The starting design is a 68-residue minibinder made of two helices joined by a loop. Its target is an ArnR1-like winged helix-turn-helix domain-containing protein from Candidatus Micrarchaeota.

Target sequence: MLSIFARPKPCRIMLLLRDSEGSWHLSKLAKSSDTTYVYVTHLITMMQKNGLVIIEAKGKKRIVKLTEKGQKIANIINELKNATEGERIK

Starting design: MEEEEEAAEETVKAIRNIVLKIIAIAILYGPVDPEVIEKLEKIIKKIIKKIKKIAKKKKKKKKKKKKD

Predicted structure:
Amino acid sequence: MLSIFARPKPCRIMLLLRDSEGSWHLSKLAKSSDTTYVYVTHLITMMQKNGLVIIEAKGKKRIVKLTEKGQKIANIINELKNATEGERIK
Amino acid sequence: MEEEEEAAEETVKAIRNIVLKIIAIAILYGPVDPEVIEKLEKIIKKIIKKIKKIAKKKKKKKKKKKKD
């Protein structure tokens, strides 16, 4: 219950996509966000509808990238993470 | 005491989790336009500021009790 929503998957996926050097195809996103391929596909489709991501074909793979809007939201999430994460480790 | 520090950490964690859920809803169900993004940026900065004040306030009360 709380473990399912301890870190919302949409926010975690947005954080992963901040790494522009990564080739973020759907199965890699699912693995890295600890969720299913079907669920990630659903989330990415909704994000695309809201203009936050695009899907580009690179050969036979489809790569997910942030739009300008998506980048701004991902940066906000990262600021929140940094503000709270720095107090946890020590 | 360590119990007070643990309570402050739980409060910060709860606030972070609530804000992340709100952001997740905005991501999935929108609308997400430049005005919404600007408002989110302002709200997040305010929340981060309040989180830092809570941690600082707990340290101040610890010192005051010691002096009394």

The binder's first helix lays Leu20, Ile23, Ala24, Ile27 and Leu28 across a largely hydrophobic target surface that includes Pro8, Pro10, Cys11, Met46, Met47 and Ile77. Its loop reaches target Lys69, and its second helix follows the target's last helix from there to Thr84.

All structures and binding outcomes here come from computation, not measurement. Each candidate is built on and compared with the reference, the best design so far. Changed residues always belong to the binder, and the partners they contact to the target.

## Candidate 1

Q: What happens when Ile27 goes to Leu and Ile48 to Trp?

A: The candidate ranks far lower, and the starting design remains the reference. Ile27 normally sits among target Pro10, Met47, Leu52 and Ile73, and Ile48 against Glu79, Leu80 and Ala83. Different branching or a bulky ring may fit these sites poorly, but no reliable pose emerges to show which.

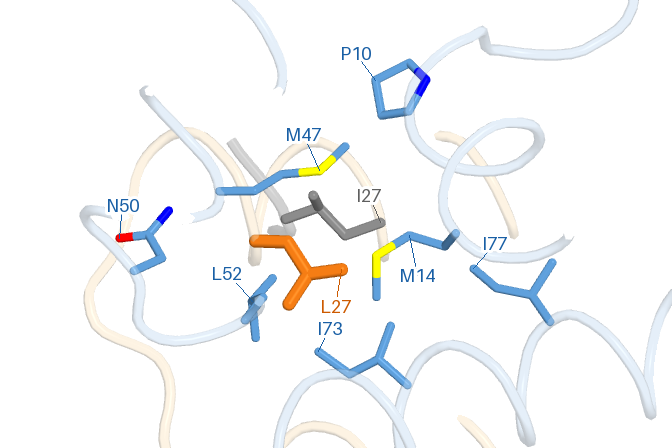
Ile27 to Leu, overlaid on the earlier pose near target Pro10, Met47, Leu52 and Ile73, with the old side chain gray, the new one orange and target residues blue. These views use one predicted model apiece and draw its polar contacts as dashes; the text goes by what most predictions agree on, which may be fewer bonds.

## Candidate 2

Q: How does the design fare with Leu20 to Tyr and Ala55 to Ile?

A: Predicted binding is stronger, and this becomes the reference. Tyr20 keeps leucine's contacts with target Pro8, Cys11 and Leu80, reaches Arg7 and hydrogen-bonds to Glu85. A ring tipped with a hydroxyl plausibly suits this hydrophobic patch with a charged rim. Ile55 only grazes Ala83, though its share of the gain is unknown.

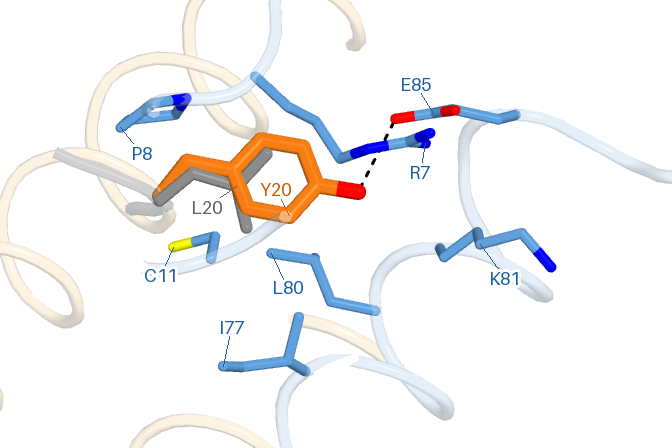
Leu20 to Tyr beside target Arg7, Pro8, Cys11, Leu80 and Glu85.

## Candidate 3

Q: What follows from Ala24 to Val with Pro34 to Glu?

A: Computed binding holds steady, so neither change is kept. Val24 meets target Pro8 and Pro10 just as alanine does, suggesting room for a slightly larger group. At the start of the second helix, position 34 trades contact with Lys69 for a faint touch on Lys72.

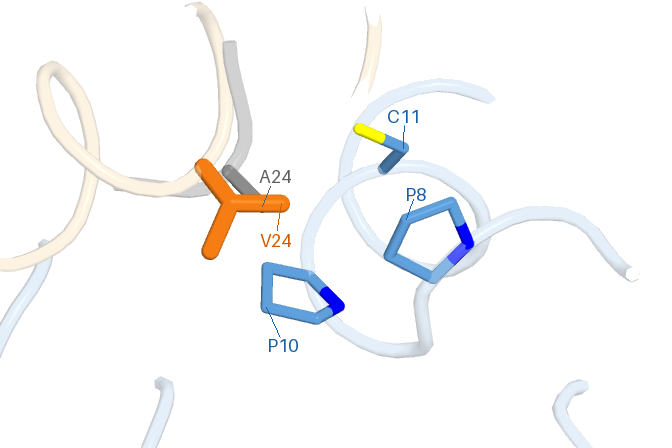
Ala24 to Val by target Pro8, Pro10 and Cys11.

## Candidate 4

Q: What is the effect of Leu28 to Tyr, Val32 to Trp and Ile48 to Phe?

A: Computed binding goes down, and the reference stays. Tyr28 gains a hydrogen bond to target His42 but gives up Pro10 and the backbone bond to Asn50. Trp32, in the loop, adds packing on Lys69 and Ile73, while Phe48 keeps isoleucine's partners. Binder Ile27 loses Ile73, so the larger rings may disturb the existing fit.

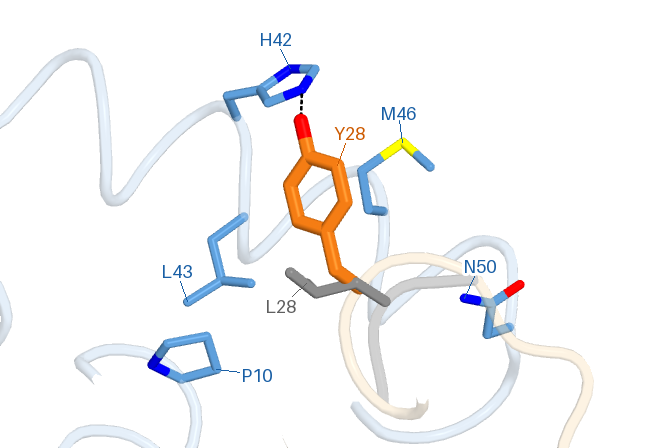
Leu28 to Tyr near target Pro10, His42, Leu43 and Met46.

## Candidate 5

Q: Where do Tyr20 to Glu, Gly30 to Pro and Ile48 to Val leave the design?

A: It ranks far lower and is set aside. Glu20 forms a salt bridge with target Arg7 but loses Cys11 and the hydrogen bond to Glu85, and Val48 no longer reaches Ala83. Pro30, like glycine, skims Asn50, yet the backbone bonds from binder Leu28 and Val32 vanish. Lost packing and a stiffer loop could both contribute.

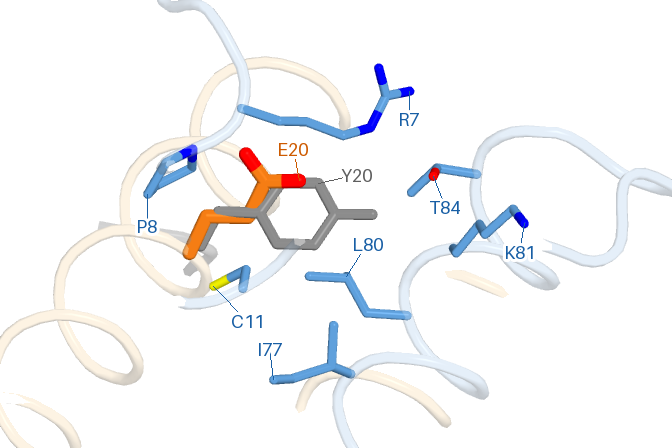
Tyr20 to Glu among target Arg7, Pro8, Cys11 and Leu80.

## Candidate 6

Q: How do Asn17 to Asp, Lys21 to Val and Gly30 to Gln affect the prediction?

A: They are predicted to diminish binding and are dropped. Position 17 still rests on target Phe5, while 21 and 30 still only brush Pro8 and Asn50. Binder Val32 loses its backbone bond to Lys69, as in candidate 5, hinting that the loop prefers glycine's flexibility.

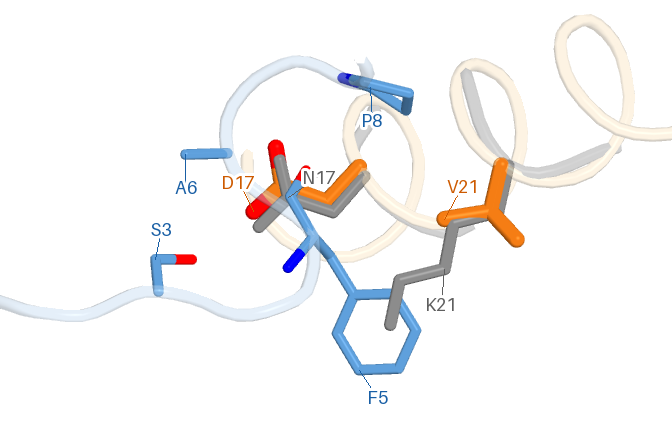
Asn17 to Asp and Lys21 to Val near target Phe5 and Pro8.

## Candidate 7

Q: What comes of Lys13 to Arg, Val19 to Ala and Lys58 to Ala?

A: The candidate ranks higher, and all three changes carry forward. Ala58 packs against target Ile89, where lysine has no lasting contact, and binder Lys62 now holds Lys90. Ala19 retains Leu80, while Arg13 comes near the like-charged Arg88, hardly an obvious benefit. A closer fit to the target's tail may explain the gain.

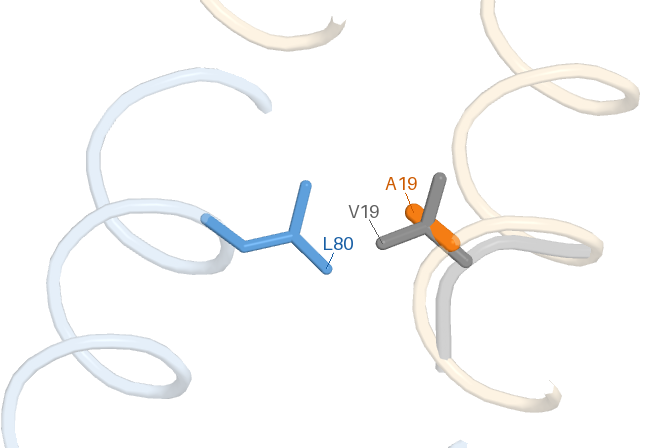
Val19 to Ala next to target Leu80.

## Candidate 8

Q: What about Asp33 to Ser with Pro34 to Glu?

A: Predicted binding is essentially unchanged, as is the reference. Position 33 stays at the fringe of target Lys69, and Glu34 gains a salt bridge to Lys72. Such an edge pairing may add little because water already solvates both charges well.

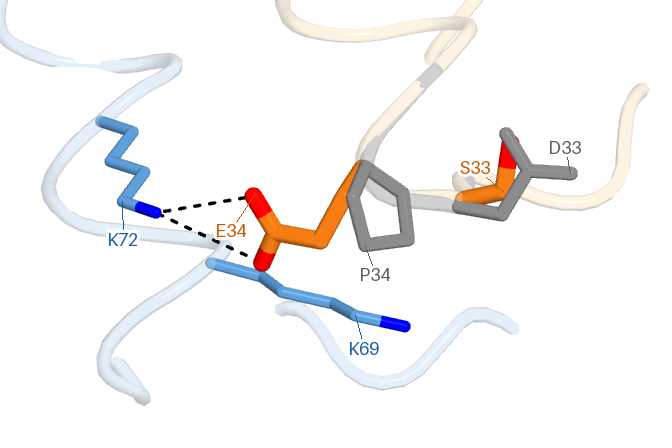
Pro34 to Glu and Asp33 to Ser near target Lys69 and Lys72.

## Candidate 9

Q: What do Lys52 to Arg and Lys66 to Ser do?

A: The ranking hardly moves, and neither is adopted. Both lie on the second helix with little to engage: position 52 only grazes target Ala83 before and after, and position 66 has no persistent partner.

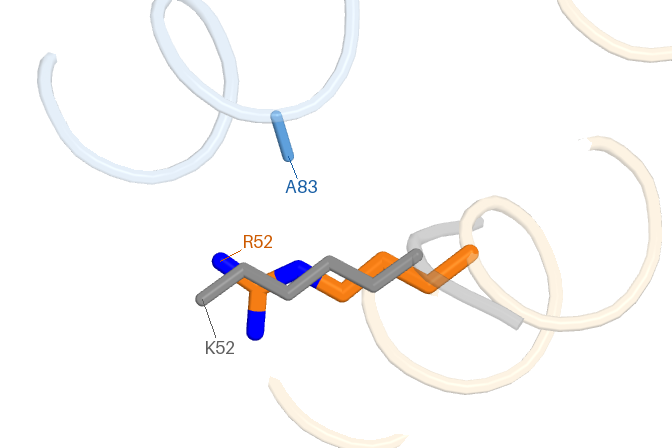
Lys52 to Arg beside target Ala83.

## Candidate 10

Q: What results from Glu41 to Lys, Ile43 to Tyr and Lys62 to Leu?

A: Together they are predicted to boost binding, making a new reference. Lys41 rests on target Ile76 as glutamate did, and position 43 stays off the interface. Leu62 keeps packing on Lys90 but gives up lysine's hydrogen bonds to the target backbone. Binder Tyr20 adds packing against Glu85, but the contacts offer no clear explanation.

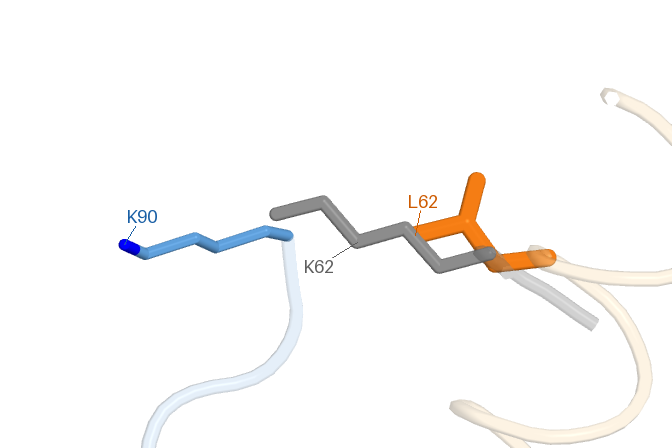
Lys62 to Leu by target Lys90, with the old binder overlaid on the new pose.

## Candidate 11

Q: How does the combination of Leu28 to Met, Tyr29 to Ser and Pro34 to Glu rank?

A: It ranks about level, so the reference holds. Met28 adds target Met47 but loses the backbone bond to Asn50, which the binder's loop engages instead. Ser29 gives up Met46, and Glu34 again pairs with Lys72. Gains and losses may cancel.

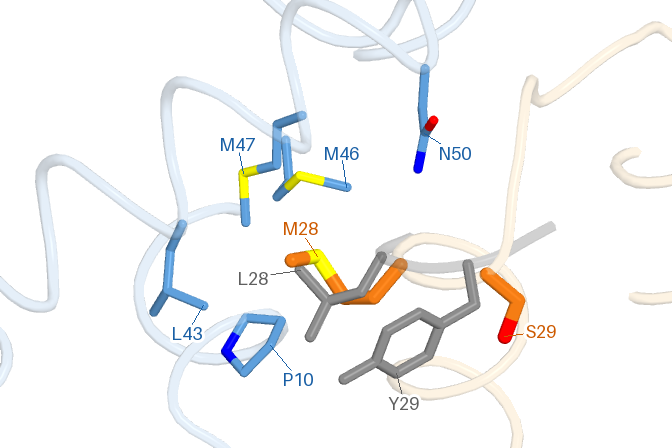
Leu28 to Met and Tyr29 to Ser near target Met46, Met47 and Asn50.

## Candidate 12

Q: What happens with Pro34 to Glu, Ile51 to Val and Lys63 to Ala?

A: Computed binding stays about the same, and nothing is carried forward. The shorter Val51 still reaches target Thr84. Positions 34 and 63 have no regular partner before or after, leaving them little to affect directly.

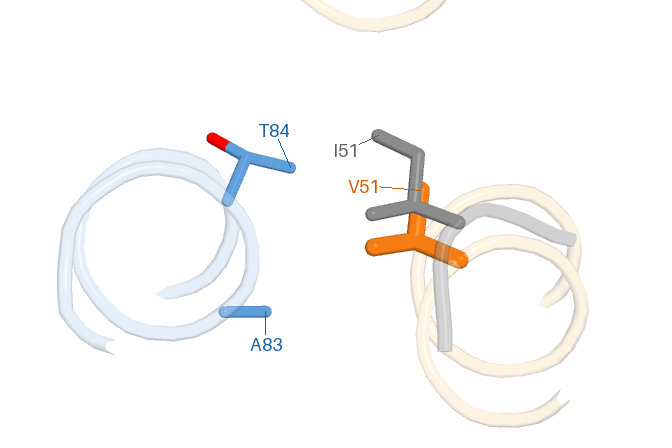
Ile51 to Val by target Ala83 and Thr84.

## Candidate 13

Q: What is the outcome of Lys21 to Arg with Leu28 to Met?

A: Predicted binding is much weaker, and the reference stands. Arg21 grazes target Ile4 as well as Pro8. Met28 keeps Pro10 and Leu43 but loses Met46 and the Asn50 bond, and binder Tyr20 parts from Glu85. Since candidate 11 accommodates Met28, arginine or the pairing may be responsible.

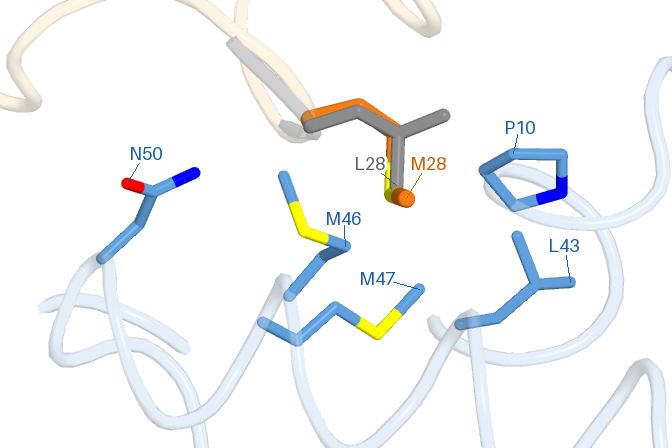
Leu28 to Met among target Pro10, Leu43, Met46 and Asn50.

## Candidate 14

Q: How does the design respond to Tyr20 to Glu, Tyr29 to Ser and Ile48 to Val?

A: Computed binding goes down sharply, so all are discarded. The pose shifts, and Glu20 retains only target Pro8 and Cys11. Ser29 leaves Met46, and Val48 slips off Glu79 and Leu80. Candidate 5 shares Glu20 and Val48, which points toward lost hydrophobic packing without separating the two.

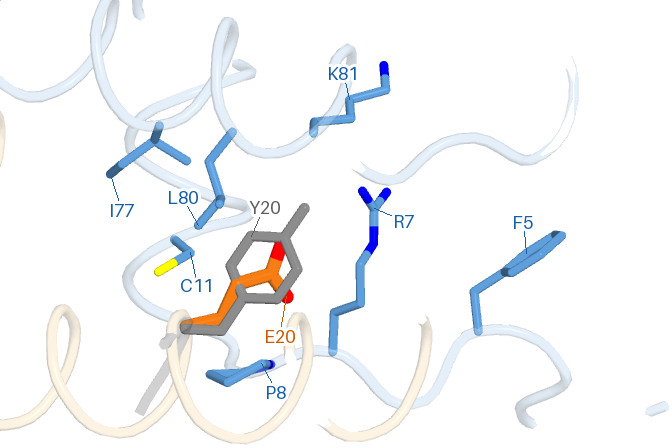
Tyr20 to Glu near target Arg7, Pro8, Cys11 and Leu80.

## Candidate 15

Q: Where does the design land with Ile22 to Val, Leu28 to Met and Asp33 to Ser?

A: It ranks alongside the reference without replacing it. Positions 22 and 33 remain clear of the target. Met28 preserves all of leucine's contacts, including the Asn50 bond, and adds Met47, though binder Tyr29 loses Met46. Methionine apparently can fill this hydrophobic site.

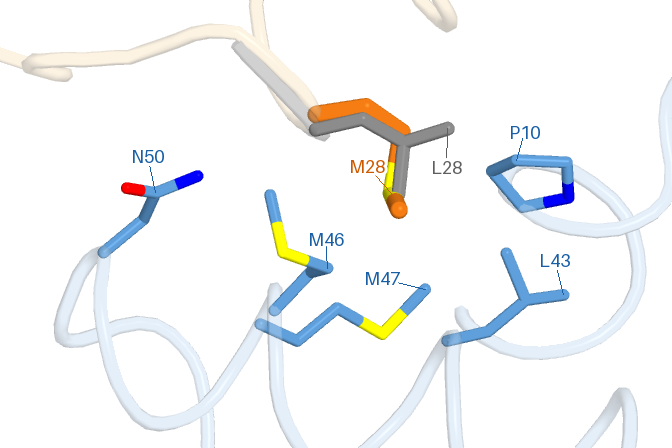
Leu28 to Met with target Pro10, Leu43, Met46, Met47 and Asn50.

## Candidate 16

Q: What follows from Lys21 to Arg and Lys49 to Arg?

A: The pair is predicted to diminish binding greatly and is not kept. Position 21 still only skims target Pro8, and 49 stays out of contact. Elsewhere, binder Asn17 loses Phe5 and Lys59 its salt bridge to Glu87. Arg21 recurs from candidate 13, making it suspect, though its contacts do not show why.

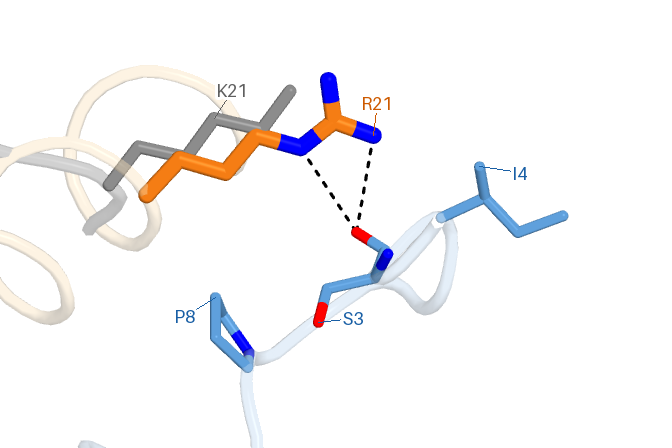
Lys21 to Arg near target Ser3, Ile4 and Pro8.

## Candidate 17

Q: What do Ile23 to Met, Ile37 to Val and Ile44 to Thr bring?

A: The candidate ranks far below the reference, which stays. In the reference, Ile23 packs on target Cys11 and Ile77, Ile37 on Lys72, and Ile44 on Ile76 and Leu80. The new pose is too uncertain to read, but reshaping this hydrophobic face and adding a hydroxyl could plausibly loosen it.

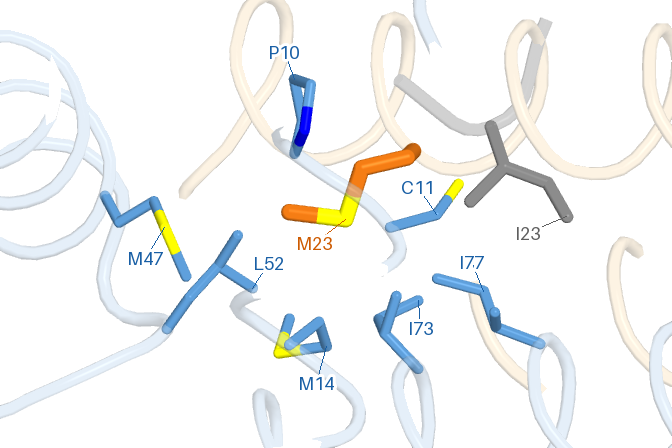
Ile23 to Met near target Cys11, Met14 and Ile77.

## Candidate 18

Q: How do Tyr20 to Trp and Tyr29 to Trp compare with the reference?

A: Predicted binding is far weaker, and both tyrosines stay. Trp20 covers much the same patch and reaches target Lys81, but lacks the hydrogen bonds the reference's tyrosine makes to Arg7 and Glu85. Trp29 leaves Met46 and only brushes Asn50. Ring size seems a poor substitute for the hydroxyl, although either change could contribute.

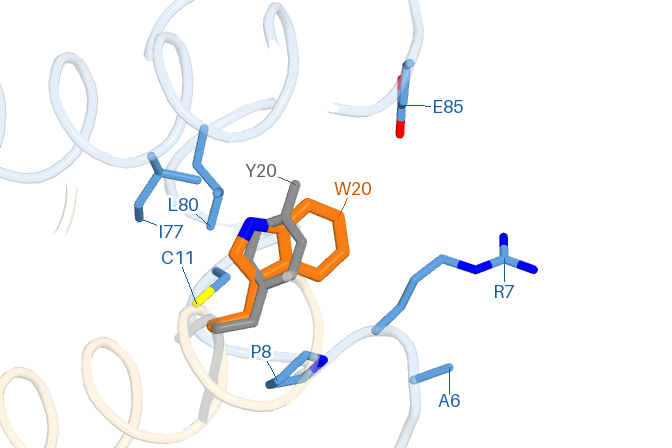
Tyr20 to Trp among target Arg7, Pro8, Leu80 and Glu85.

## Candidate 19

Q: What is the effect of Leu28 to Met with Ile51 to Val?

A: Computed binding goes down steeply, leaving the reference in place. Met28 loses target Met46 and the Asn50 bond, while Val51 loses Thr84. Each change appears earlier in a candidate with little net effect, so loosening both ends of the interface at once may be the problem.

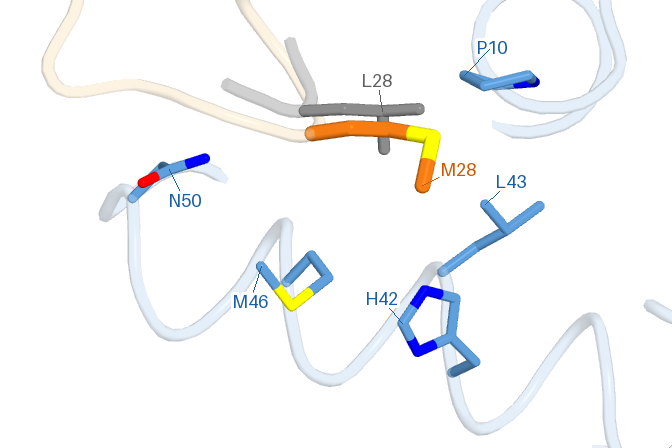
Leu28 to Met beside target Pro10, Leu43, Met46 and Asn50.

## The final design

The best design is candidate 10, which also carries the changes from candidates 2 and 7. It ranks far higher than the start, and its interface is predicted with confidence.

Final sequence: MEEEEEAAEETVRAIRNIAYKIIAIAILYGPVDPEVIEKLKKYIKKIIKKIKKIIKKAKKKLKKKKKD

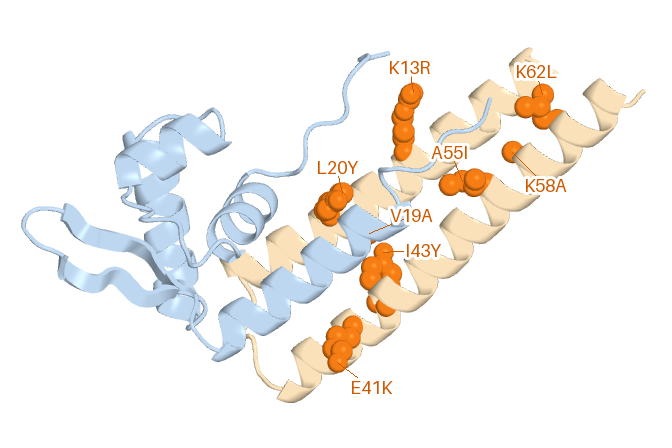
The final complex, with the target pale blue, the binder pale orange and side chains that differ from the start as orange spheres.

## What this target wants

The predictions favor a hydrophobic face built from binder Ile23, Ile27 and Leu28 on the first helix, Val32 in the loop, and Ile44, Ile48 and Ile51 on the second helix. At position 20 they favor tyrosine, whose ring covers target Pro8, Cys11 and Leu80 while it hydrogen-bonds to Arg7 and Glu85. Binder Ile55, Ala58 and Leu62 extend nonpolar contact along the target's tail, and Lys59 pairs with target Glu87.

Because changes come in groups, single-position lessons remain inferences. The predictions argue against glutamate or tryptophan at binder position 20, arginine at 21, replacing Gly30, and smaller or aromatic residues at 48. Methionine at 28 and valine at 51 are tolerated only in some combinations, and a salt bridge from position 34 brings no evident gain.